The target is a protein kinase domain-containing protein from the Bacillus cereus group, and the sequence shown may be one domain of it. The binder is an 80-residue minibinder. Every structure, contact and outcome described here is a computational prediction; no experiment informs any of them.

Target sequence: MKWRRILALLDRPLRKNTIVAERYKIESVIGMGSYGVTYVVNDLQINRYKVLKQLRQSKQRYESGRKSFEHEKMILQTLNHHAIPSLYDHFVWEKKSFFVMEYMPGKNFEDYIFSDGHVYTA

Starting design: PSKEAEKRFEKIVKYLRKKAEEAYKNGDMERLINVVLLADEAFENIQDPHLAEKAVDFQNKLFDLADKLAEELEKEEKKQ

A model of the two together, with the target as the first chain:
Amino acid sequence: MKWRRILALLDRPLRKNTIVAERYKIESVIGMGSYGVTYVVNDLQINRYKVLKQLRQSKQRYESGRKSFEHEKMILQTLNHHAIPSLYDHFVWEKKSFFVMEYMPGKNFEDYIFSDGHVYTA
Amino acid sequence: PSKEAEKRFEKIVKYLRKKAEEAYKNGDMERLINVVLLADEAFENIQDPHLAEKAVDFQNKLFDLADKLAEELEKEEKKQ
Repeated sequence: MKWRRILALLDRPLRKNTIVAERYKIESVIGMGSYGVTYVVNDLQINRYKVLKQLRQSKQRYESGRKSFEHEKMILQTLNHHAIPSLYDHFVWEKKSFFVMEYMPGKNFEDYIFSDGHVYTA
Repeated sequence: PSKEAEKRFEKIVKYLRKKAEEAYKNGDMERLINVVLLADEAFENIQDPHLAEKAVDFQNKLFDLADKLAEELEKEEKKQ
């Protein structure tokens, strides 16, 4: 049955306590934007909170196979931009793209939600 | 969150849950997947963490239902 393969291509949100990449434990959801879902995570390697952004992929796959290349290009542009303060990591896990950012207590959650290549430093 | 935003969220969830249950009852995976995609679109802009948590919980329930139907359909195919 092909349905399980189709479901695997959809953007599933992560559940609380899921451990991403054997390192980042999902603690809560900050918000949702056009780019995807943003979480507070515990970085188990150093026992500190971080912000994890899960990038949305399913809409790009429906329009063109070329969207995979454009999505990777956007990630590279984001990494080169110096616009993401305290970016610690970006990676692929279970065929999904993620960014890890510094968690700044007291910072407006909107700053994390709309970080799709814009500068969000205080 | 504003009372208006919460009420709108609840109406969207109620509508989508009904559609998901109907699709599941009828064994209609294509319609169930369409509900999953509609939920994803409906929740593209949630800035309140409380509503975002509820949205994630609901989306995961939709995926649980879709996973269940996919398994049931696979079992039916193997009996043929």

The starting design places two of its helices and the loop between them against the target, while helix 1 supplies none of the main contacts. On helix 2, M29, E30 and I33 gather around the target's W3, and I33 also reaches the target's L7. Further along, D40 forms a salt bridge with the target's R56, although the target's D11, of like charge, is close by, and F43 rests on the target's M32.

In the loop, the backbones of E44 and I46 hydrogen-bond to the backbone of the target strand at G33, S34 and M32. The side chain of E44 pairs with the target's K59, and Q47 lies against the target's E110. Helix 3 then runs across the target. A52 and V56 cover a nonpolar patch that includes V29 and M32, F63 sits over L10, D11 and R12, and D64 and D67 form salt bridges with the target's R15 and R12.

Each round tests one or more replacements on the working design, which changes only when a variant is predicted to be better.

## Round 1: M29W, E30V and N60Q

Three replacements arrive together. On helix 2, M29 and E30 both touch the target's W3; they become tryptophan and valine. On helix 3, N60, which lies against the target's R15, becomes glutamine.

The model expects no real change in binding, so the working design stays as it is. W29 spreads over W3, I6 and L7 of the target, but V30 loses its hold on W3, and I33 lets go of both W3 and L7. Q60 keeps R15 and adds hydrogen bonds to the side chain of R12 and the backbone of P13. New contacts may simply be offsetting lost ones, and the three effects cannot be separated.

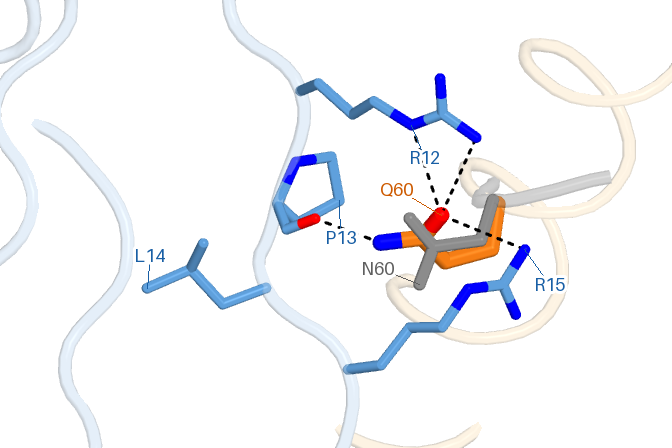
Close-up of N60Q with the target's R12, P13, L14 and R15; the old side chain is gray, the new one orange and the target's residues blue. Dashes in these pictures mark polar contacts in a single prediction; the discussion ignores those that don't recur across predictions.

## Round 2: N60L

Here position 60 changes alone. N60 is a polar residue touching the target's R15, and leucine replaces its amide with a purely nonpolar side chain.

By the model, this variant is more likely to bind, and it becomes the working design. L60 still lies along R15 and now also covers the target's P13. The likely reason is that a nonpolar side chain suits the proline surface better than a polar one. The gain comes even though the backbone hydrogen bond between E44 and the target's G33 is lost.

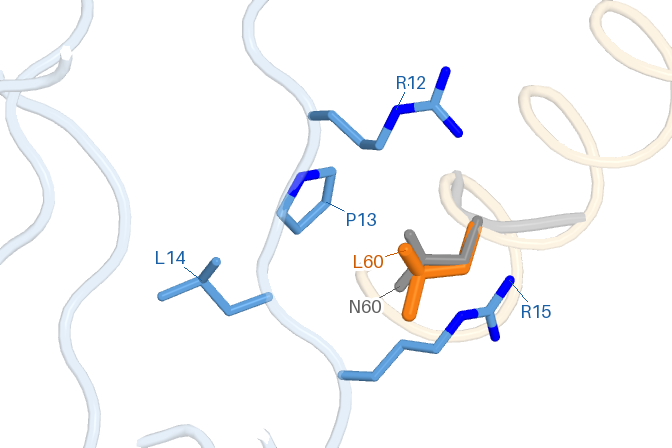
Close-up of N60L with the target's R12, P13, L14 and R15.

## Round 3: N45H

N45 sits in the loop between helices 2 and 3, where it only grazes the target's M32. The replacement is histidine, which is larger and carries an aromatic ring.

This replacement is expected to hurt, and L60 remains the only change carried forward. H45 does find a contact, with the target's S34, and the backbone bond from E44 to G33 returns. Neither change explains the poorer prediction.

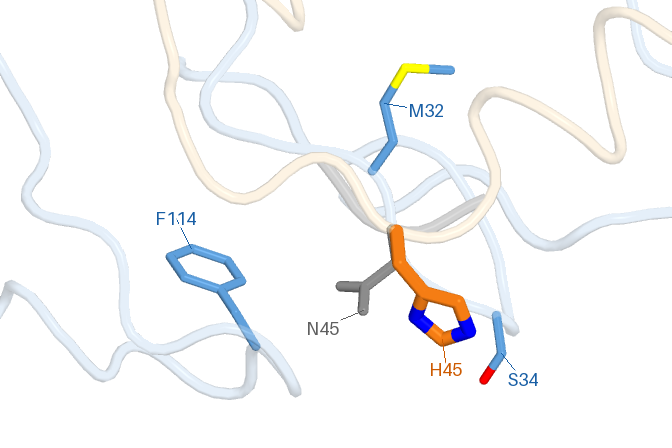
Close-up of N45H with the target's M32, S34 and F114.

## Round 4: Q47T, P49S and V56S

All three of these replacements put a small hydroxyl-bearing residue where the binder meets the target. Q47 lies against E110, P49 against I30, and V56 against P13, V29 and M32, all on the target.

The prediction is about level with the working design, which is kept. T47 touches F109 as well as E110, and S49 holds on to I30. S56 keeps only V29, and F43 loses its contact with M32. Serine is smaller and more polar than valine, which probably accounts for the thinner contact at position 56, yet the set as a whole carries no clear predicted cost.

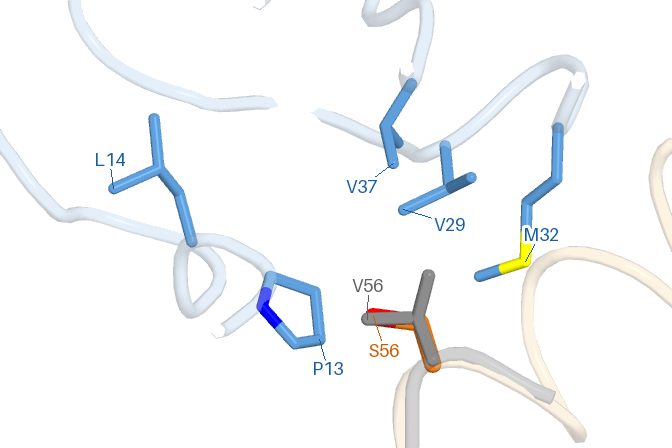
Close-up of V56S with the target's P13, L14, V29, M32 and V37.

## Round 5: K75E

K75 lies near the end of helix 3 and makes no lasting contact with the target. Glutamate reverses its charge from positive to negative.

Even so, the variant is less likely to bind, by the model, and lysine stays. E75 makes no lasting contact either, so the interface offers no explanation. A residue can evidently matter to the prediction without touching the target.

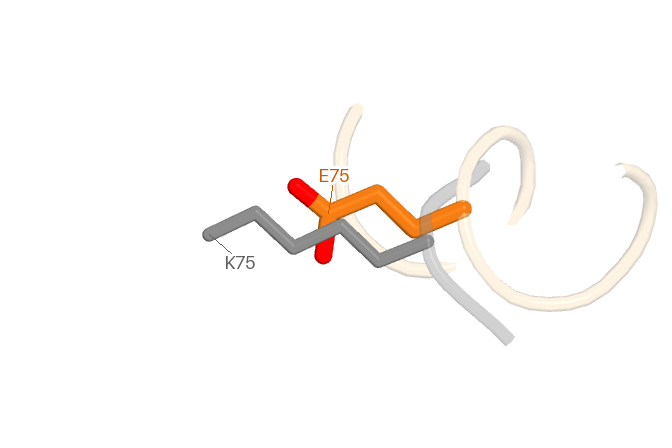
Close-up of K75E, with no target residue close enough to be drawn.

## Round 6: V36I, E44Y and L60D

V36, on helix 2, comes only lightly near the target's L10, and isoleucine makes it slightly larger. E44, in the loop, touches S34, hydrogen-bonds to it through its backbone and pairs with K59; it becomes tyrosine. L60, resting on P13 and R15, becomes aspartate.

Together these are expected to hurt badly, and none is kept. D60 forms salt bridges with the target's R12 and R15 but gives up P13. Y44 touches S34 and R56, without the backbone bond or the pairing with K59. I36 still has only light contact, now with L7 and L10. Losing the nonpolar contact at P13 may be part of the cost, but the round cannot show which replacement does the damage.

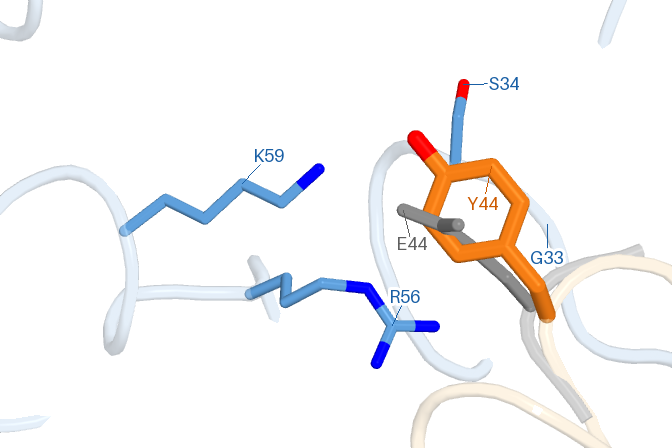
Close-up of E44Y with the target's G33, S34, R56 and K59.

## Round 7: E30P, L37H and E44L

Two of these replacements are on helix 2: E30, in contact with the target's W3, becomes proline, and L37, close to L10 but hardly touching it, becomes histidine. The third returns to E44, this time with leucine in place of the charged side chain.

The model sees little to choose between this variant and the working design, which does not change. P30 keeps W3, and H37 is as loosely placed as L37 was. L44 retains the backbone hydrogen bond to S34 but, having no charge, cannot pair with K59. That salt bridge therefore looks dispensable here, unless another of the replacements is masking its loss.

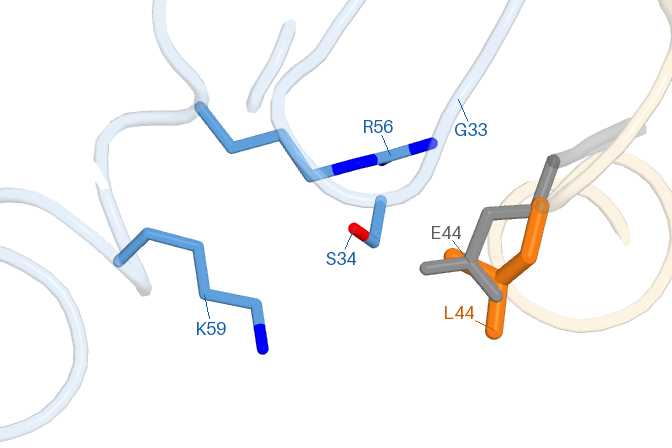
Close-up of E44L with the target's G33, S34, R56 and K59.

## Round 8: Q47T

Q47 begins just after the backbone-bonded part of the loop and lies against the target's E110. Threonine, shorter and branched, is now tried there by itself.

Predicted binding is essentially unchanged, and Q47 stays. T47 keeps E110 and also touches I113 and F114. These extra contacts bring no predicted benefit, and the contacts alone do not say why.

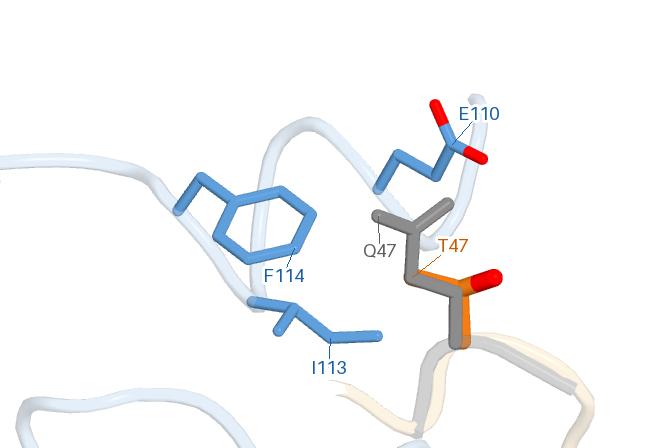
Close-up of Q47T with the target's E110, I113 and F114.

## Round 9: A52K

A52 is a small residue on helix 3, set closely against the target's V29, G31 and M32. Lysine puts a long, positively charged chain in its place.

This replacement is expected to hurt severely, and A52 is retained. The model no longer places the binder reliably on the target, so no new contacts can be described. The probable reason is size and charge together: a spot that holds a methyl group against nonpolar neighbors has little to offer a lysine.

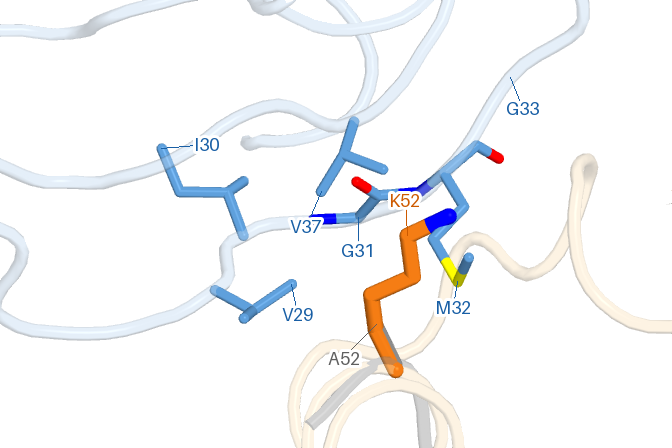
Close-up of A52K, laid onto the earlier design's pose, with the target's V29, I30, G31, M32, G33 and V37.

## Round 10: L60Y

Position 60 is tested again, with L60 still resting on the target's P13 and R15. Tyrosine offers a larger aromatic side chain with a hydroxyl group.

The variant is much less likely to bind, by the model, so leucine remains. On paper Y60 does more than L60: it touches P13, L14 and R15 and hydrogen-bonds to the backbone of L14 and R15. The pairing of E44 with K59 disappears. The contact list does not account for so large a drop, though the sheer size of the ring is one possible cause.

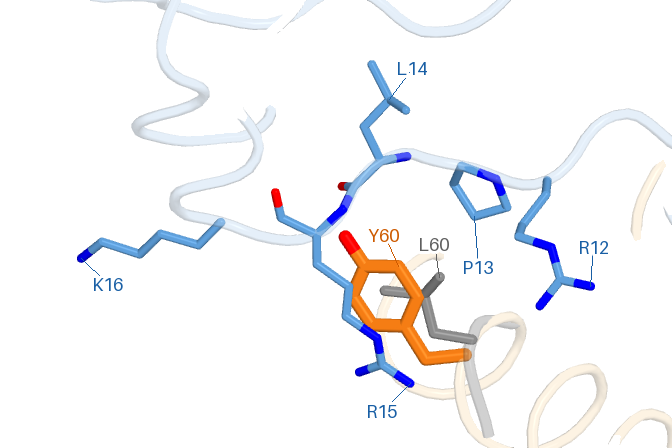
Close-up of L60Y with the target's R12, P13, L14, R15 and K16.

## Round 11: I46M

I46 is the loop residue whose backbone hydrogen-bonds to the target's M32 while its side chain rests on the same residue. Methionine is also nonpolar, but longer and more flexible.

No meaningful difference is predicted, and isoleucine stays. M46 keeps both the backbone bond and the side-chain contact, which fits the similar polarity of the two residues.

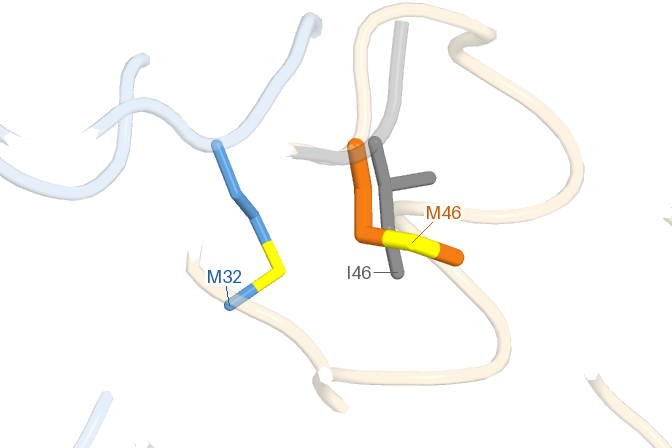
Close-up of I46M with the target's M32.

## Round 12: V56N, Q59Y and D64W

These three replacements all fall on helix 3. V56 covers P13, V29 and M32, Q59 touches P13, and D64 forms a salt bridge with R15. They become asparagine, tyrosine and tryptophan.

The combination is expected to hurt badly, and the working design is kept. N56 hydrogen-bonds to the backbone of the target's L14 and stays near V29 and M32, while Y59 touches P13 and M32. W64 finds no lasting contact. Tryptophan has no negative charge to offer R15, so the lost salt bridge is a plausible contributor, but F43 and I46 also lose M32, and the blame cannot be divided.

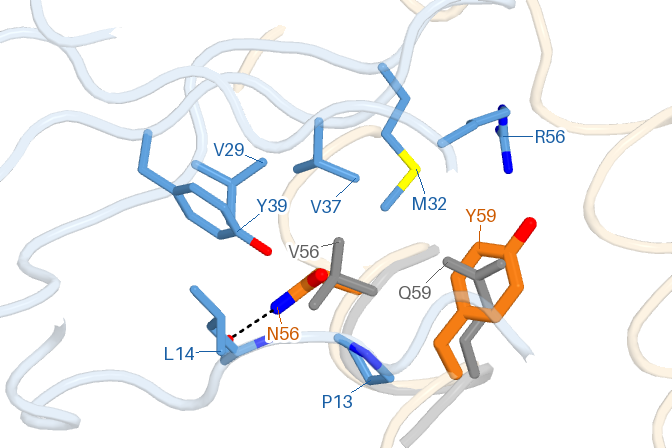
Close-up of V56N and Q59Y with the target's P13, L14, V29, M32, V37, Y39 and R56.

## Round 13: K7E, E41K and N45H

K7, on helix 1, and E41, on helix 2, make no lasting contact with the target, and each has its charge reversed. N45, which grazes M32, becomes histidine again, as in round 3, but now in their company.

This time the model rates the variant more likely to bind, and all three replacements join L60 in the working design. H45 lies loosely near the target's M32 and S34. The backbone of E44 again bonds to G33 as well as S34, while its side chain releases K59. E7 and K41 still touch nothing. Since N45H is predicted to hurt when introduced alone, the gain appears to depend on K7E, E41K or both, for reasons the contacts do not reveal.

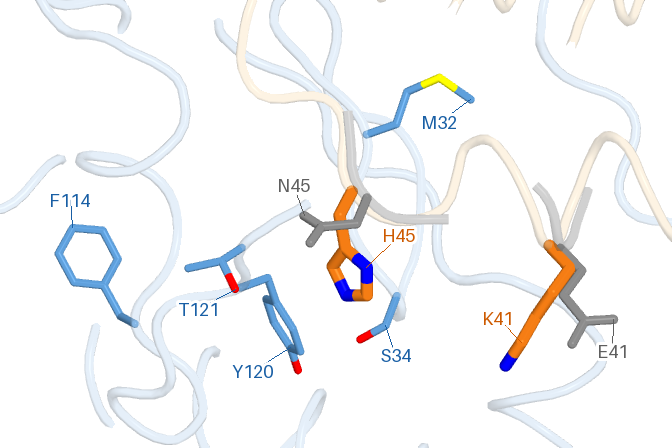
Close-up of N45H and E41K with the target's M32, S34, F114, Y120 and T121.

## Round 14: E71D

E71, on helix 3, has no lasting contact with the target. Aspartate keeps the negative charge on a shorter side chain.

The outcome is predicted to be about the same, and E71 stays. D71 forms a salt bridge with the target's R4, as expected of opposite charges, but this adds nothing appreciable to the prediction.

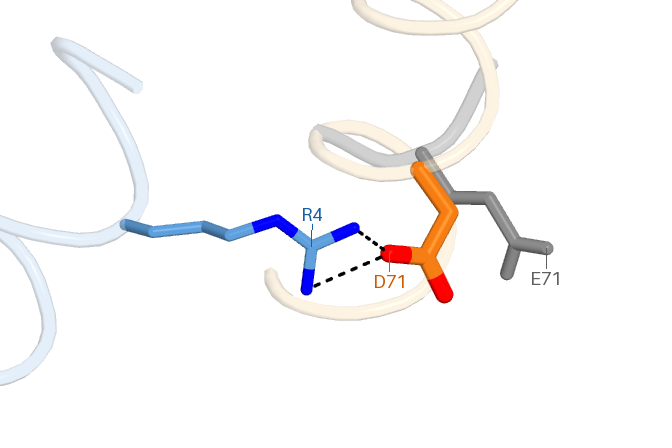
Close-up of E71D with the target's R4.

## Round 15: F43L

F43, near the end of helix 2, lays its aromatic ring against the target's M32. Leucine is nonpolar too, but smaller.

The model is close to indifferent, and phenylalanine is kept. L43 only brushes M32, V56 loses its contact with M32, and the backbone bond from E44 to S34 goes. Preserved nonpolar character may help explain the tolerance, although the lost contacts might have suggested a penalty.

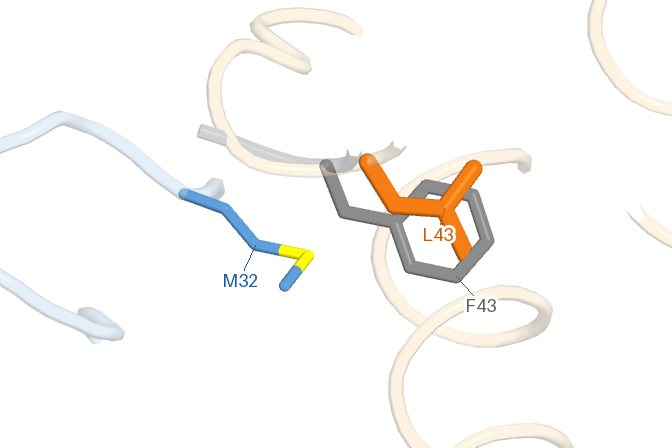
Close-up of F43L with the target's M32.

## Round 16: L60Q

Glutamine returns to position 60, now alone and in place of the leucine that covers the target's P13 and R15. It is polar but uncharged.

By the model, binding becomes less likely, and L60 holds its place. Q60 hydrogen-bonds to the backbone of P13 and to R15, and still lies along R15. Those polar contacts apparently do not make up for the nonpolar cover that leucine gives P13.

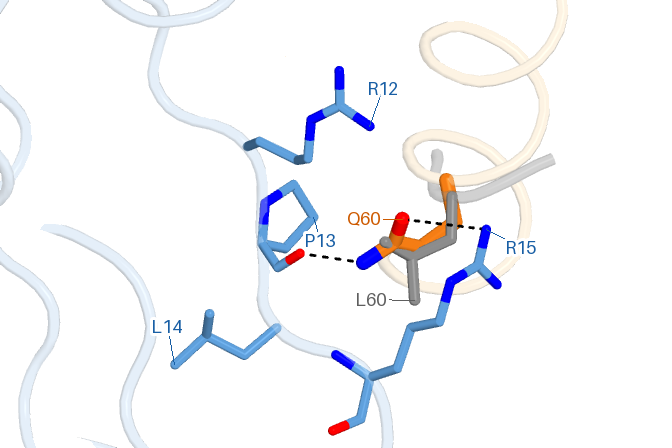
Close-up of L60Q with the target's R12, P13, L14 and R15.

## The best design and what this target wants

The best design overall is the one set in round 13, with N60L, K7E, E41K and N45H. It is predicted to be far better than the starting design.

Best design: PSKEAEERFEKIVKYLRKKAEEAYKNGDMERLINVVLLADKAFEHIQDPHLAEKAVDFQLKLFDLADKLAEELEKEEKKQ

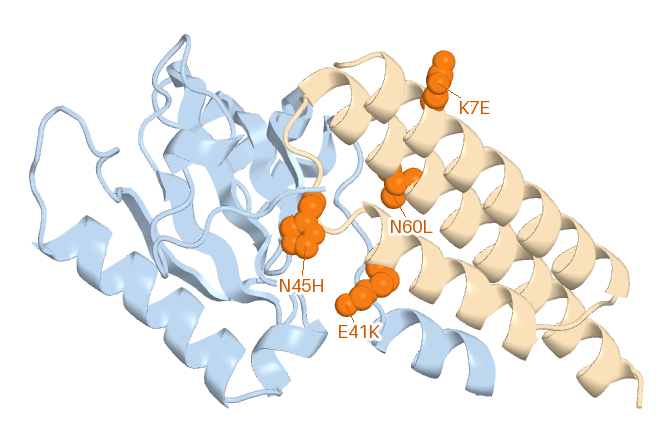
The whole complex, with the target in pale blue, the binder in pale orange and the side chains that differ from the starting design as orange spheres.

The predictions favor a binder that covers the target's nonpolar surface closely and meets its arginines with acids. Position 60 gives the clearest lesson: leucine, against P13 and R15, is preferred to asparagine, glutamine and tyrosine in direct comparisons. Aspartate appears there only in a poor combination, so its own effect is uncertain. Extra hydrogen bonds at this position do not guarantee a better prediction.

Position 52 should stay small, since lysine is strongly disfavored against V29, G31 and M32. Positions 43 and 46 want nonpolar side chains near M32, with some freedom of shape: leucine is tolerated at 43 and methionine at 46. Valine at 56 provides similar cover, but its importance is unsettled, because it was changed only alongside other residues. Position 47 accepts glutamine or threonine.

In the loop, the backbone bonds of E44 and I46 to the target strand are a recurring feature, whereas the salt bridge from E44 to K59 seems expendable. Around W3, M29, E30 and I33 supply the contact, but no single replacement tests them. The acids D40, D64, D67 and E74 suit the target's R56, R15, R12 and R4 by charge; only D64 was altered, and only within a combination.

The main things to avoid are bulk or charge at position 52, a large ring at position 60, and the assumption that residues away from the interface are free to change. K75E is disfavored without touching the target, and N45H is favored only together with K7E and E41K.